Nanobody variants against a plant U-box domain

The target is the U-box domain of putative U-box domain-containing protein 53 from Arabidopsis thaliana.

Target sequence: QPPSHFFCPLLKDVMKEPCIAADGYTYDRRAIEEWMENHRTSPVTNSPLQNVNLLPNHTLYAAIVEWRNRNQ

Starting nanobody, numbered sequentially along the chain: EVQLVESGGGLVQPGGSLTLSCAASGFTFDIFRMAWYRQAPGKKRELVAGITGSGRTDYMDSVKGRFTISRDNAKNSVYLQMNSLRAEDTAVYYCARVFGPLADGKDYTHWGQGTLVTVSS

Predicted structure:
């Protein structure tokens, strides 16, 4: 049973590649990239995204990998 | 361009079975939640079953134990096995790619054309 913060808001599934968007929230990279093809608003807040840059969330990635290794 | 093409609908007697298929293209299929919805004449479209990219499933109460959703990520396909069909299952069935749900309450779902299932006594 994964922690709720491991779930991508767009996918409702555990992230494979967590990335921080301009709104400060973390999404699966492929999901937020596809969202931004047709939308420039935050999926969480509905406010405009200031930019389309994504930063890898290495700490969350490590937590997700550790969780998966325990629950195999 | 997102494309979802349903097939497998038809006329079937009560108690019968059908398998619906959905061929998907134009997006990163393996990560997205896919779903089957249905709409009977004069009714709102309703969620029948969903499946996440990782394979976790959910079903509306009236179809649990009778319907099974599955996916094949290598074929970019989603399936709905419908058993023990009843007259109330008559509807147009739609394959869908689902974002969210999101906090704004809006529906960002991409829909196929639909495939008609008729269960007649």
């Amino acid at each position: 049973q994964p922690p709720s913060h491991f779930f991508c808001p767009l996918l409702k599934d555990v992230m494979k590649e967590p990335c921080i968007a301009a709104d400060g929230y973390t999404y699966d990279r492929r999901a937020i990239e596809e969202w931004m093809e047709n939308h420039r608003t935050s999926p969480v807040t509905n406010s405009p995204l200031q930019n389309v840059n994504l930063l890898p969330n290495h700490t969350l990635y490590a937590a997700i990998v550790e969780w998966r290794n325990r629950n195999q | 361009e997102v494309q979802l093409v349903e097939s497998g609908g038809g006329l079937v007697q009560p108690g019968g079975s059908l398998t619906l298929s959905c061929a998907a293209s134009g997006f990163t299929f393996d990560i997205f939640r896919m779903a089957w919805y249905r709409q009977a004449p004069g009714k709102k479209r309703e969620l029948v079953a969903g499946i996440t990219g990782s394979g976790r499933t959910d079903y509306m109460d009236s179809v649990k134990g009778r319907f099974t959703i599955s996916r094949d990520n290598a074929k970019n396909s989603v399936y709905l096995q419908m058993n023990s069909l009843r007259a109330e299952d008559t509807a147009v069935y739609y394959c869908a790619r689902v974002f969210g749900p999101l906090a704004d309450g809006k529906d960002y779902t991409h829909w196929g054309q639909g495939t008609l299932v008729t269960v007649s006594s």

Nothing here is measured in a lab: every structure and every outcome is a computed prediction.

Is binding better after p.Ile31Trp + p.Arg97His in the binder, or not? It is predicted to be far worse, so the starting design remains the running best. There, Ile31 in the binder's CDR1 rests against target Leu11, Arg30 and Ala31, and Arg97 in CDR3 forms a salt bridge with target Glu34. The variant cannot be placed reliably on the target. Tryptophan may be too bulky, and the shorter, mostly neutral histidine is a poor substitute for arginine, but this round cannot separate the two.

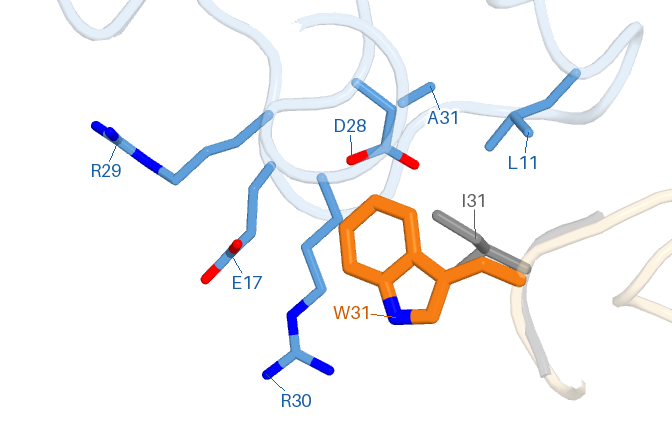
Close-up of p.Ile31Trp, with the old side chain gray, the new one orange, and target residues including Leu11, Arg30 and Ala31 blue. Only one of the repeated predictions is pictured each time, with dashes for its possible hydrogen bonds; the text counts only contacts that most of the models share.

Does p.Phe32Lys + p.Pro101Tyr make the nanobody bind better? No, predicted binding falls, and the pair is dropped. In CDR1, Lys32 keeps phenylalanine's contact with target Leu11 and forms a salt bridge with target Glu34, while binder Arg97 loses its own. The lysine may simply displace an existing partner. In CDR3, Pro101 grazes target Lys12, whereas Tyr101 finds no lasting contact.

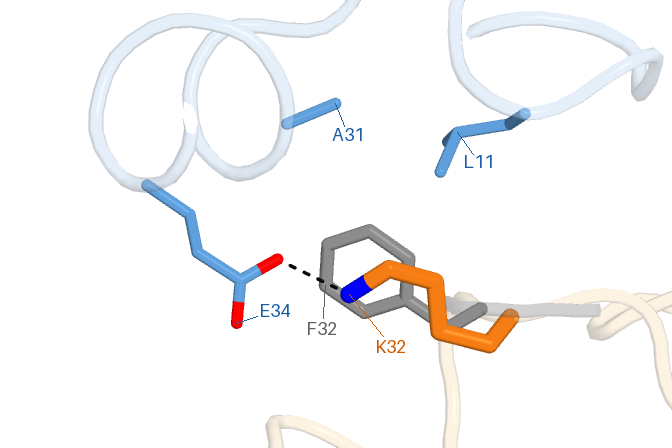
The p.Phe32Lys mutation beside target Leu11, Ala31 and Glu34.

Is p.Asp104Ser + p.Tyr108Phe tolerated without loss of affinity? No, modelled affinity is lost, and the running best stands. In CDR3, Ser104 gives up a faint contact with target Asn46, while Phe108 stays against target Trp35 and also reaches His39. Binder Leu102, however, comes away from target Leu10 and Trp35, a loss of hydrophobic packing that may outweigh the new hydrogen bonds made by CDR2.

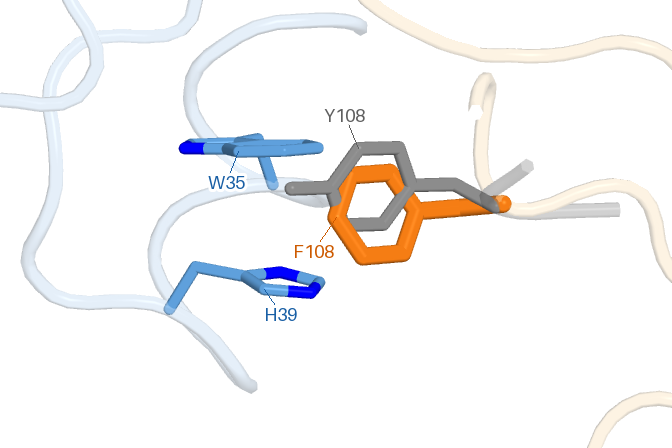
The p.Tyr108Phe mutation beside target Trp35 and His39.

Would p.Thr28Lys + p.Ile31Gln + p.Ala103Met be preferred over the running best? No, the running best is predicted to bind far better. Its Thr28 backbone hydrogen-bonds to target Glu34, and its Ala103 brushes target Pro43 and Val44. The variant yields no trustworthy pose for comparison. Polar glutamine plausibly suits target Leu11 and Ala31 less well than isoleucine does, though neither replacement of binder Ile31 has been tested alone.

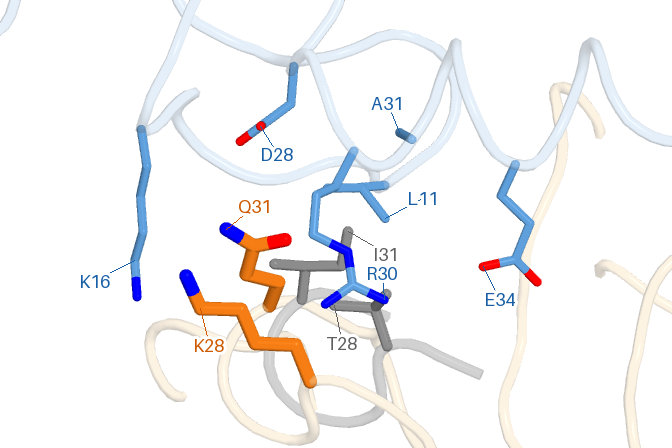
The p.Thr28Lys + p.Ile31Gln mutations with target residues including Leu11, Arg30, Ala31 and Glu34.

What happens to binding with p.Gly53Ser + p.Asp104Asn? Predicted binding stays about the same, and neither mutation is kept. Binder Asn104 goes beyond aspartate's light touch on target Asn46, adding hydrogen bonds to the backbone of target Pro43 and Val44. In CDR2, Ser53 bonds to target Asp13 in place of the glycine backbone, but neighbouring Ser54 loses its bonds to that residue. Gains in one loop may cancel losses in the other.

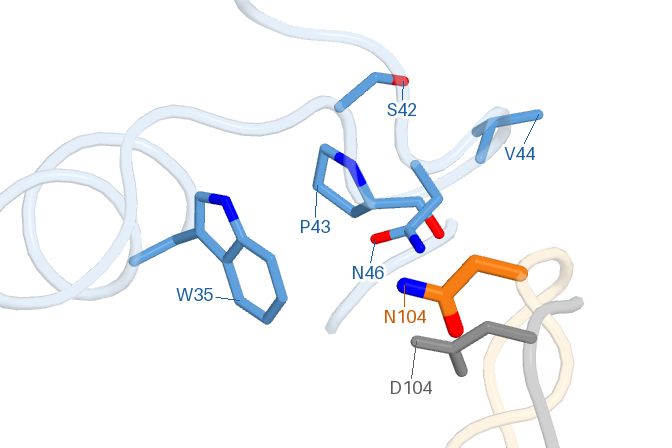
The p.Asp104Asn mutation with target residues including Pro43, Val44 and Asn46.

Is there any binding benefit from p.Gly100Ile + p.Pro101Ser + p.Leu102Pro? None: the set is a predicted liability and is left behind. Binder Ile100, like the glycine, has no stable partner. Ser101 leaves target Lys12 for Trp35, and binder position 102 trades target Leu10 and Trp35 for Pro9 and Pro43. Other contacts appear too, so contacts alone do not explain the decline. Removing a glycine and moving a proline may strain CDR3.

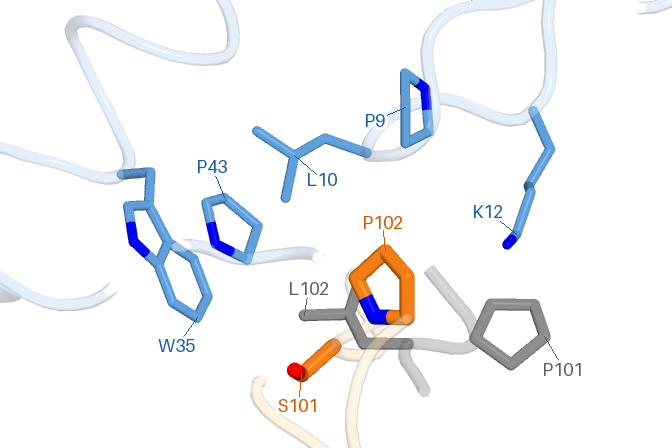
The p.Pro101Ser + p.Leu102Pro mutations with target Pro9, Leu10, Lys12, Trp35 and Pro43.

Is binding better after p.Phe99Ile + p.Pro101Thr, or not? Better, in the prediction, and this variant becomes the running best. The contacts do not show why. Binder Phe99 lies against target Leu10 and Trp35, while Ile99 only skims Leu10, and binder Thr101 touches target Lys12 as lightly as proline does. A smaller side chain or a freer backbone might let CDR3 settle more comfortably, but neither mutation can take the credit alone.

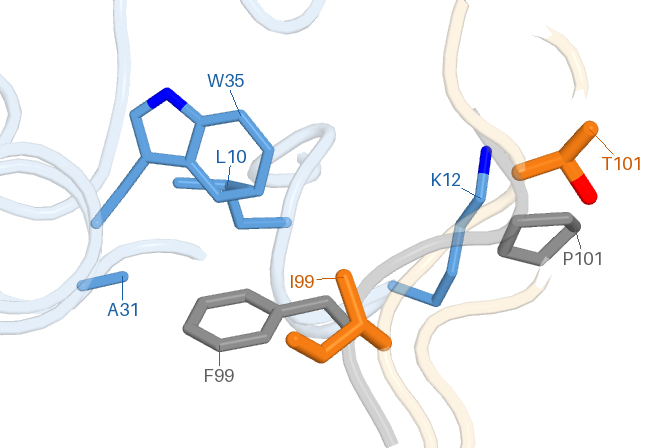
The p.Phe99Ile + p.Pro101Thr mutations with target Leu10, Lys12, Ala31 and Trp35.

Does p.Asp30Glu + p.Asp58Glu make the nanobody bind better? Yes, predicted binding rises slightly, and both mutations are carried forward. Each lengthens an acidic side chain by one carbon. Glu30 in CDR1 keeps the salt bridge to target Arg30, and position 58 in CDR2 has no consistent contact before or after. Extra reach may help, though the contacts reveal no clear cause.

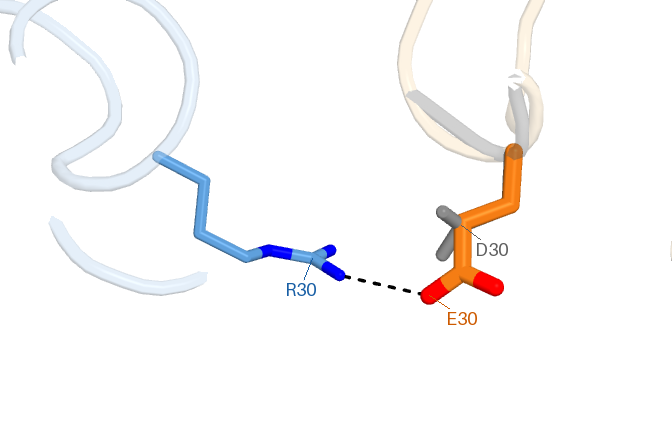
The p.Asp30Glu mutation beside target Arg30.

Is p.Asp104Thr + p.Tyr108Thr tolerated without loss of affinity? No, computed affinity drops sharply, and the pair is discarded. In the running best, Asp104 meets target Asn46, and Tyr108 leans on target Trp35 and His39. Neither threonine holds a contact, and the binder shifts. CDR3 gains a hold on target Leu10, but CDR1 loses the Glu30 salt bridge and Ile31's packing against target Leu11 and Ala31. The cost thus seems to spread beyond the mutated loop.

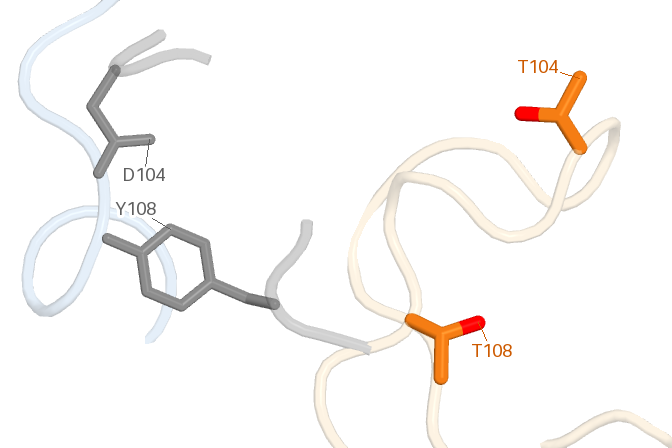
The p.Asp104Thr + p.Tyr108Thr mutations, with the old binder laid onto the new pose and no target residue near enough to draw.

Would p.Asp104Thr + p.Thr109Ile be preferred for engaging the target? No, the running best is expected to bind better and stays. Binder Thr104 again loses target Asn46, and binder position 109 has no steady partner in either form. CDR3 picks up contacts through residues 99 to 101, but its Leu102 leaves target Trp35 and Pro43, and its Ala103 leaves target Val44. The exchange appears unfavorable here.

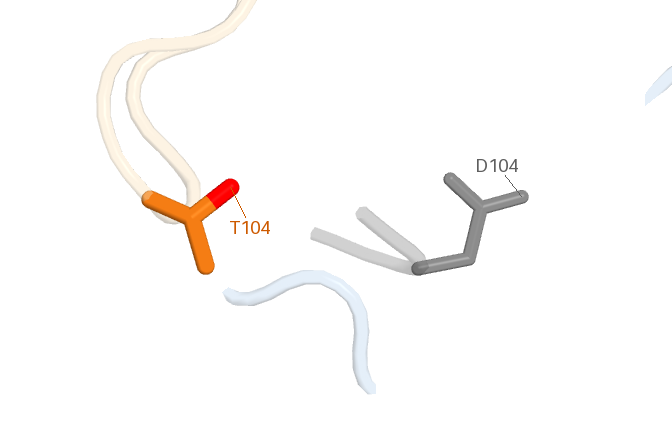
The p.Asp104Thr mutation, with the old binder overlaid on the new pose and no target residue within drawing range.

What happens to binding with p.Leu102Pro + p.Asp104Thr? It stays roughly level in the model, so the running best is unchanged. Binder Pro102 sits against target Val44 instead of Trp35 and Pro43, and Thr104 lets go of target Asn46. Meanwhile, binder Thr101 takes over both of the leucine's partners, and the Gly100 backbone hydrogen-bonds to that of target Leu10, which may make up for the losses.

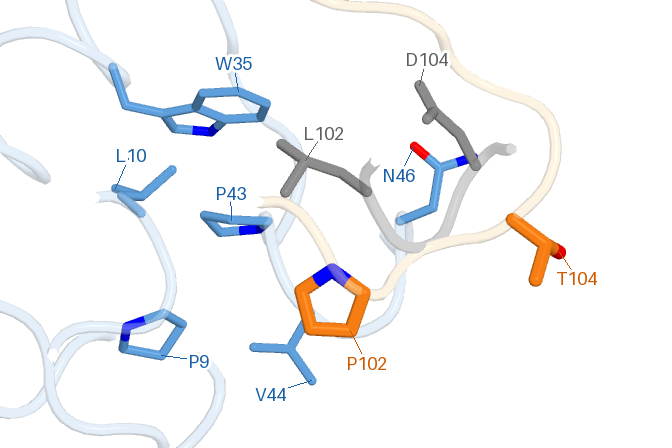
The p.Leu102Pro + p.Asp104Thr mutations with target residues including Trp35, Pro43, Val44 and Asn46.

Is there any binding benefit from p.Tyr108Thr + p.Thr109Ile? Neither benefit nor harm is predicted, and the pair is not adopted. Binder Thr108 keeps target Trp35 but loses His39, and Ile109 stays out of steady contact. CDR3 again shifts contacts from residues 102 and 103 toward 99 to 101. An aromatic ring at 108 therefore looks dispensable in this setting, where Asp104 is retained.

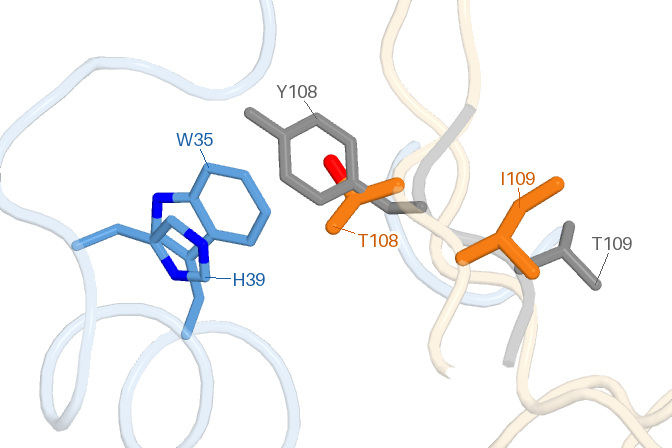
The p.Tyr108Thr + p.Thr109Ile mutations with target Trp35 and His39.

Is binding better after p.Leu102Pro + p.Asp104Thr + p.Asp107Leu, or not? It is predicted to be worse, and the running best holds. Binder position 102 moves from target Trp35 and Pro43 to Pro9, while Thr104 stays beside target Asn46. Only p.Asp107Leu distinguishes this variant from the neutral p.Leu102Pro + p.Asp104Thr, so it accounts for the decline. Neither side chain at 107 engages the target, which suggests an indirect effect on loop shape.

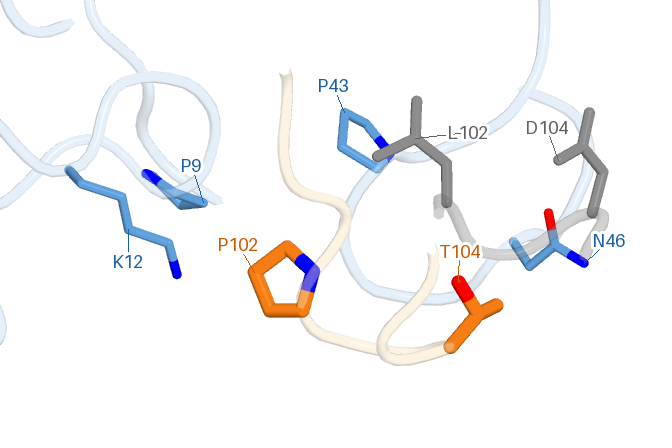
The p.Leu102Pro + p.Asp104Thr mutations with target Pro9, Lys12, Pro43 and Asn46, the old binder laid onto the new pose.

Does p.Asp104Thr + p.Asp107Leu + p.Tyr108Thr make the nanobody bind better? No, modelled binding is far worse, and the set is dropped. Binder Thr104 hydrogen-bonds to the backbone of target Pro43 and lies along Val44, Thr45 and Asn46. Binder Thr108 touches target Trp35 and bonds to His39, while Leu107 has no partner. Yet the pose shifts, with binder Ile31 losing target Ala31 and binder Leu102 losing target Trp35 and Pro43. Both rounds pairing Thr104 with Thr108 move the binder and fare very poorly, so overall seating may matter more than local bonds.

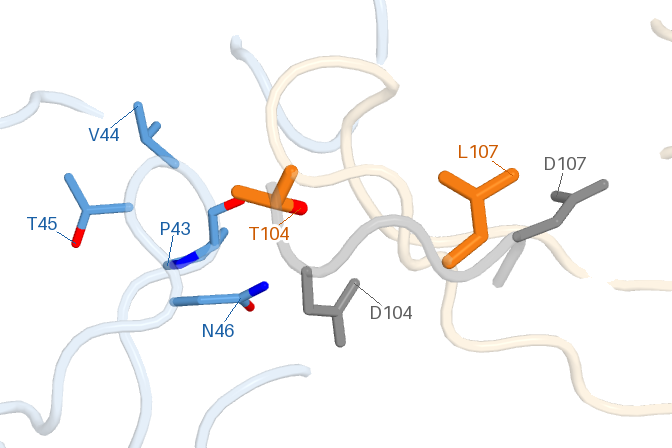
The p.Asp104Thr + p.Asp107Leu mutations with target Pro43, Val44, Thr45 and Asn46.

Is p.Asp104Thr + p.Asp107Leu + p.Thr109Ile tolerated without loss of affinity? Yes, predicted affinity even improves, making this the running best. Binder position 104 moves from target Asn46 to Pro9 and Pro43, whose nonpolar rings can accommodate threonine's methyl group. Binder Leu102 and Ala103 lose contacts, but Ile99 settles on target Leu10, and target Lys12 gains packing from binder Thr52 and a salt bridge from binder Glu58. Leu107 and Ile109 make no steady contact. Adding Leu107 turns the unfavorable p.Asp104Thr + p.Thr109Ile into a gain, although it hurts alongside Pro102, so its effect seems indirect and dependent on the rest of CDR3.

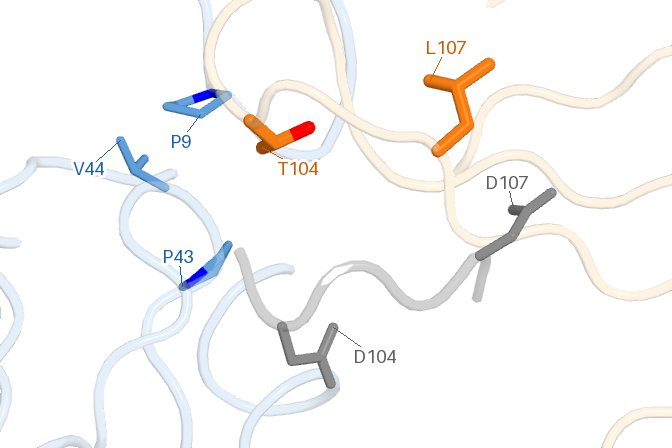
The p.Asp104Thr + p.Asp107Leu mutations with target Pro9, Pro43 and Val44, the old binder laid onto the new pose.

This variant is the best overall, with a confidently modelled interface and far better predicted binding than the start. It carries p.Asp30Glu + p.Asp58Glu + p.Phe99Ile + p.Pro101Thr + p.Asp104Thr + p.Asp107Leu + p.Thr109Ile.

Final sequence: EVQLVESGGGLVQPGGSLTLSCAASGFTFEIFRMAWYRQAPGKKRELVAGITGSGRTEYMDSVKGRFTISRDNAKNSVYLQMNSLRAEDTAVYYCARVIGTLATGKLYIHWGQGTLVTVSS

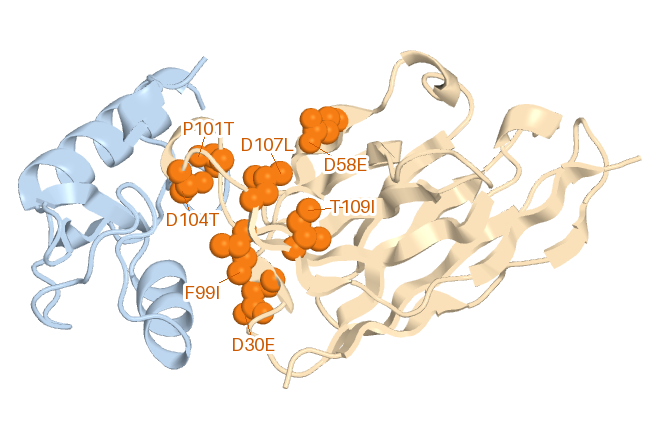
The whole final complex, with the target pale blue, the binder pale orange and side chains that differ from the start as orange spheres.

Against this target, the predictions favor hydrophobic packing bordered by matched charges. In CDR1, that means Ile31 and Phe32 over target Leu11, and an acid at 30 facing target Arg30. Binder Thr28 and Arg97 hold target Glu34. In CDR2, the small residues at 52 to 54 hydrogen-bond to target Asp13, binder Arg56 pairs with that same acid, and binder Glu58 reaches target Lys12.

In CDR3, they favor Ile99 against target Leu10 and Trp35, with Tyr108 also on that tryptophan. Binder Gly100 and Thr101 bond to the backbone of target Leu10 and Pro9, respectively, and binder Thr104 is part of a gain only alongside both Leu107 and Ile109. The predictions disfavor the combinations that put a bulky or polar residue at 31, disturb the Arg97 salt bridge, or place threonine at both 104 and 108. CDR3 mutations are best judged as sets, since even a residue that makes no steady contact can tip predicted binding either way.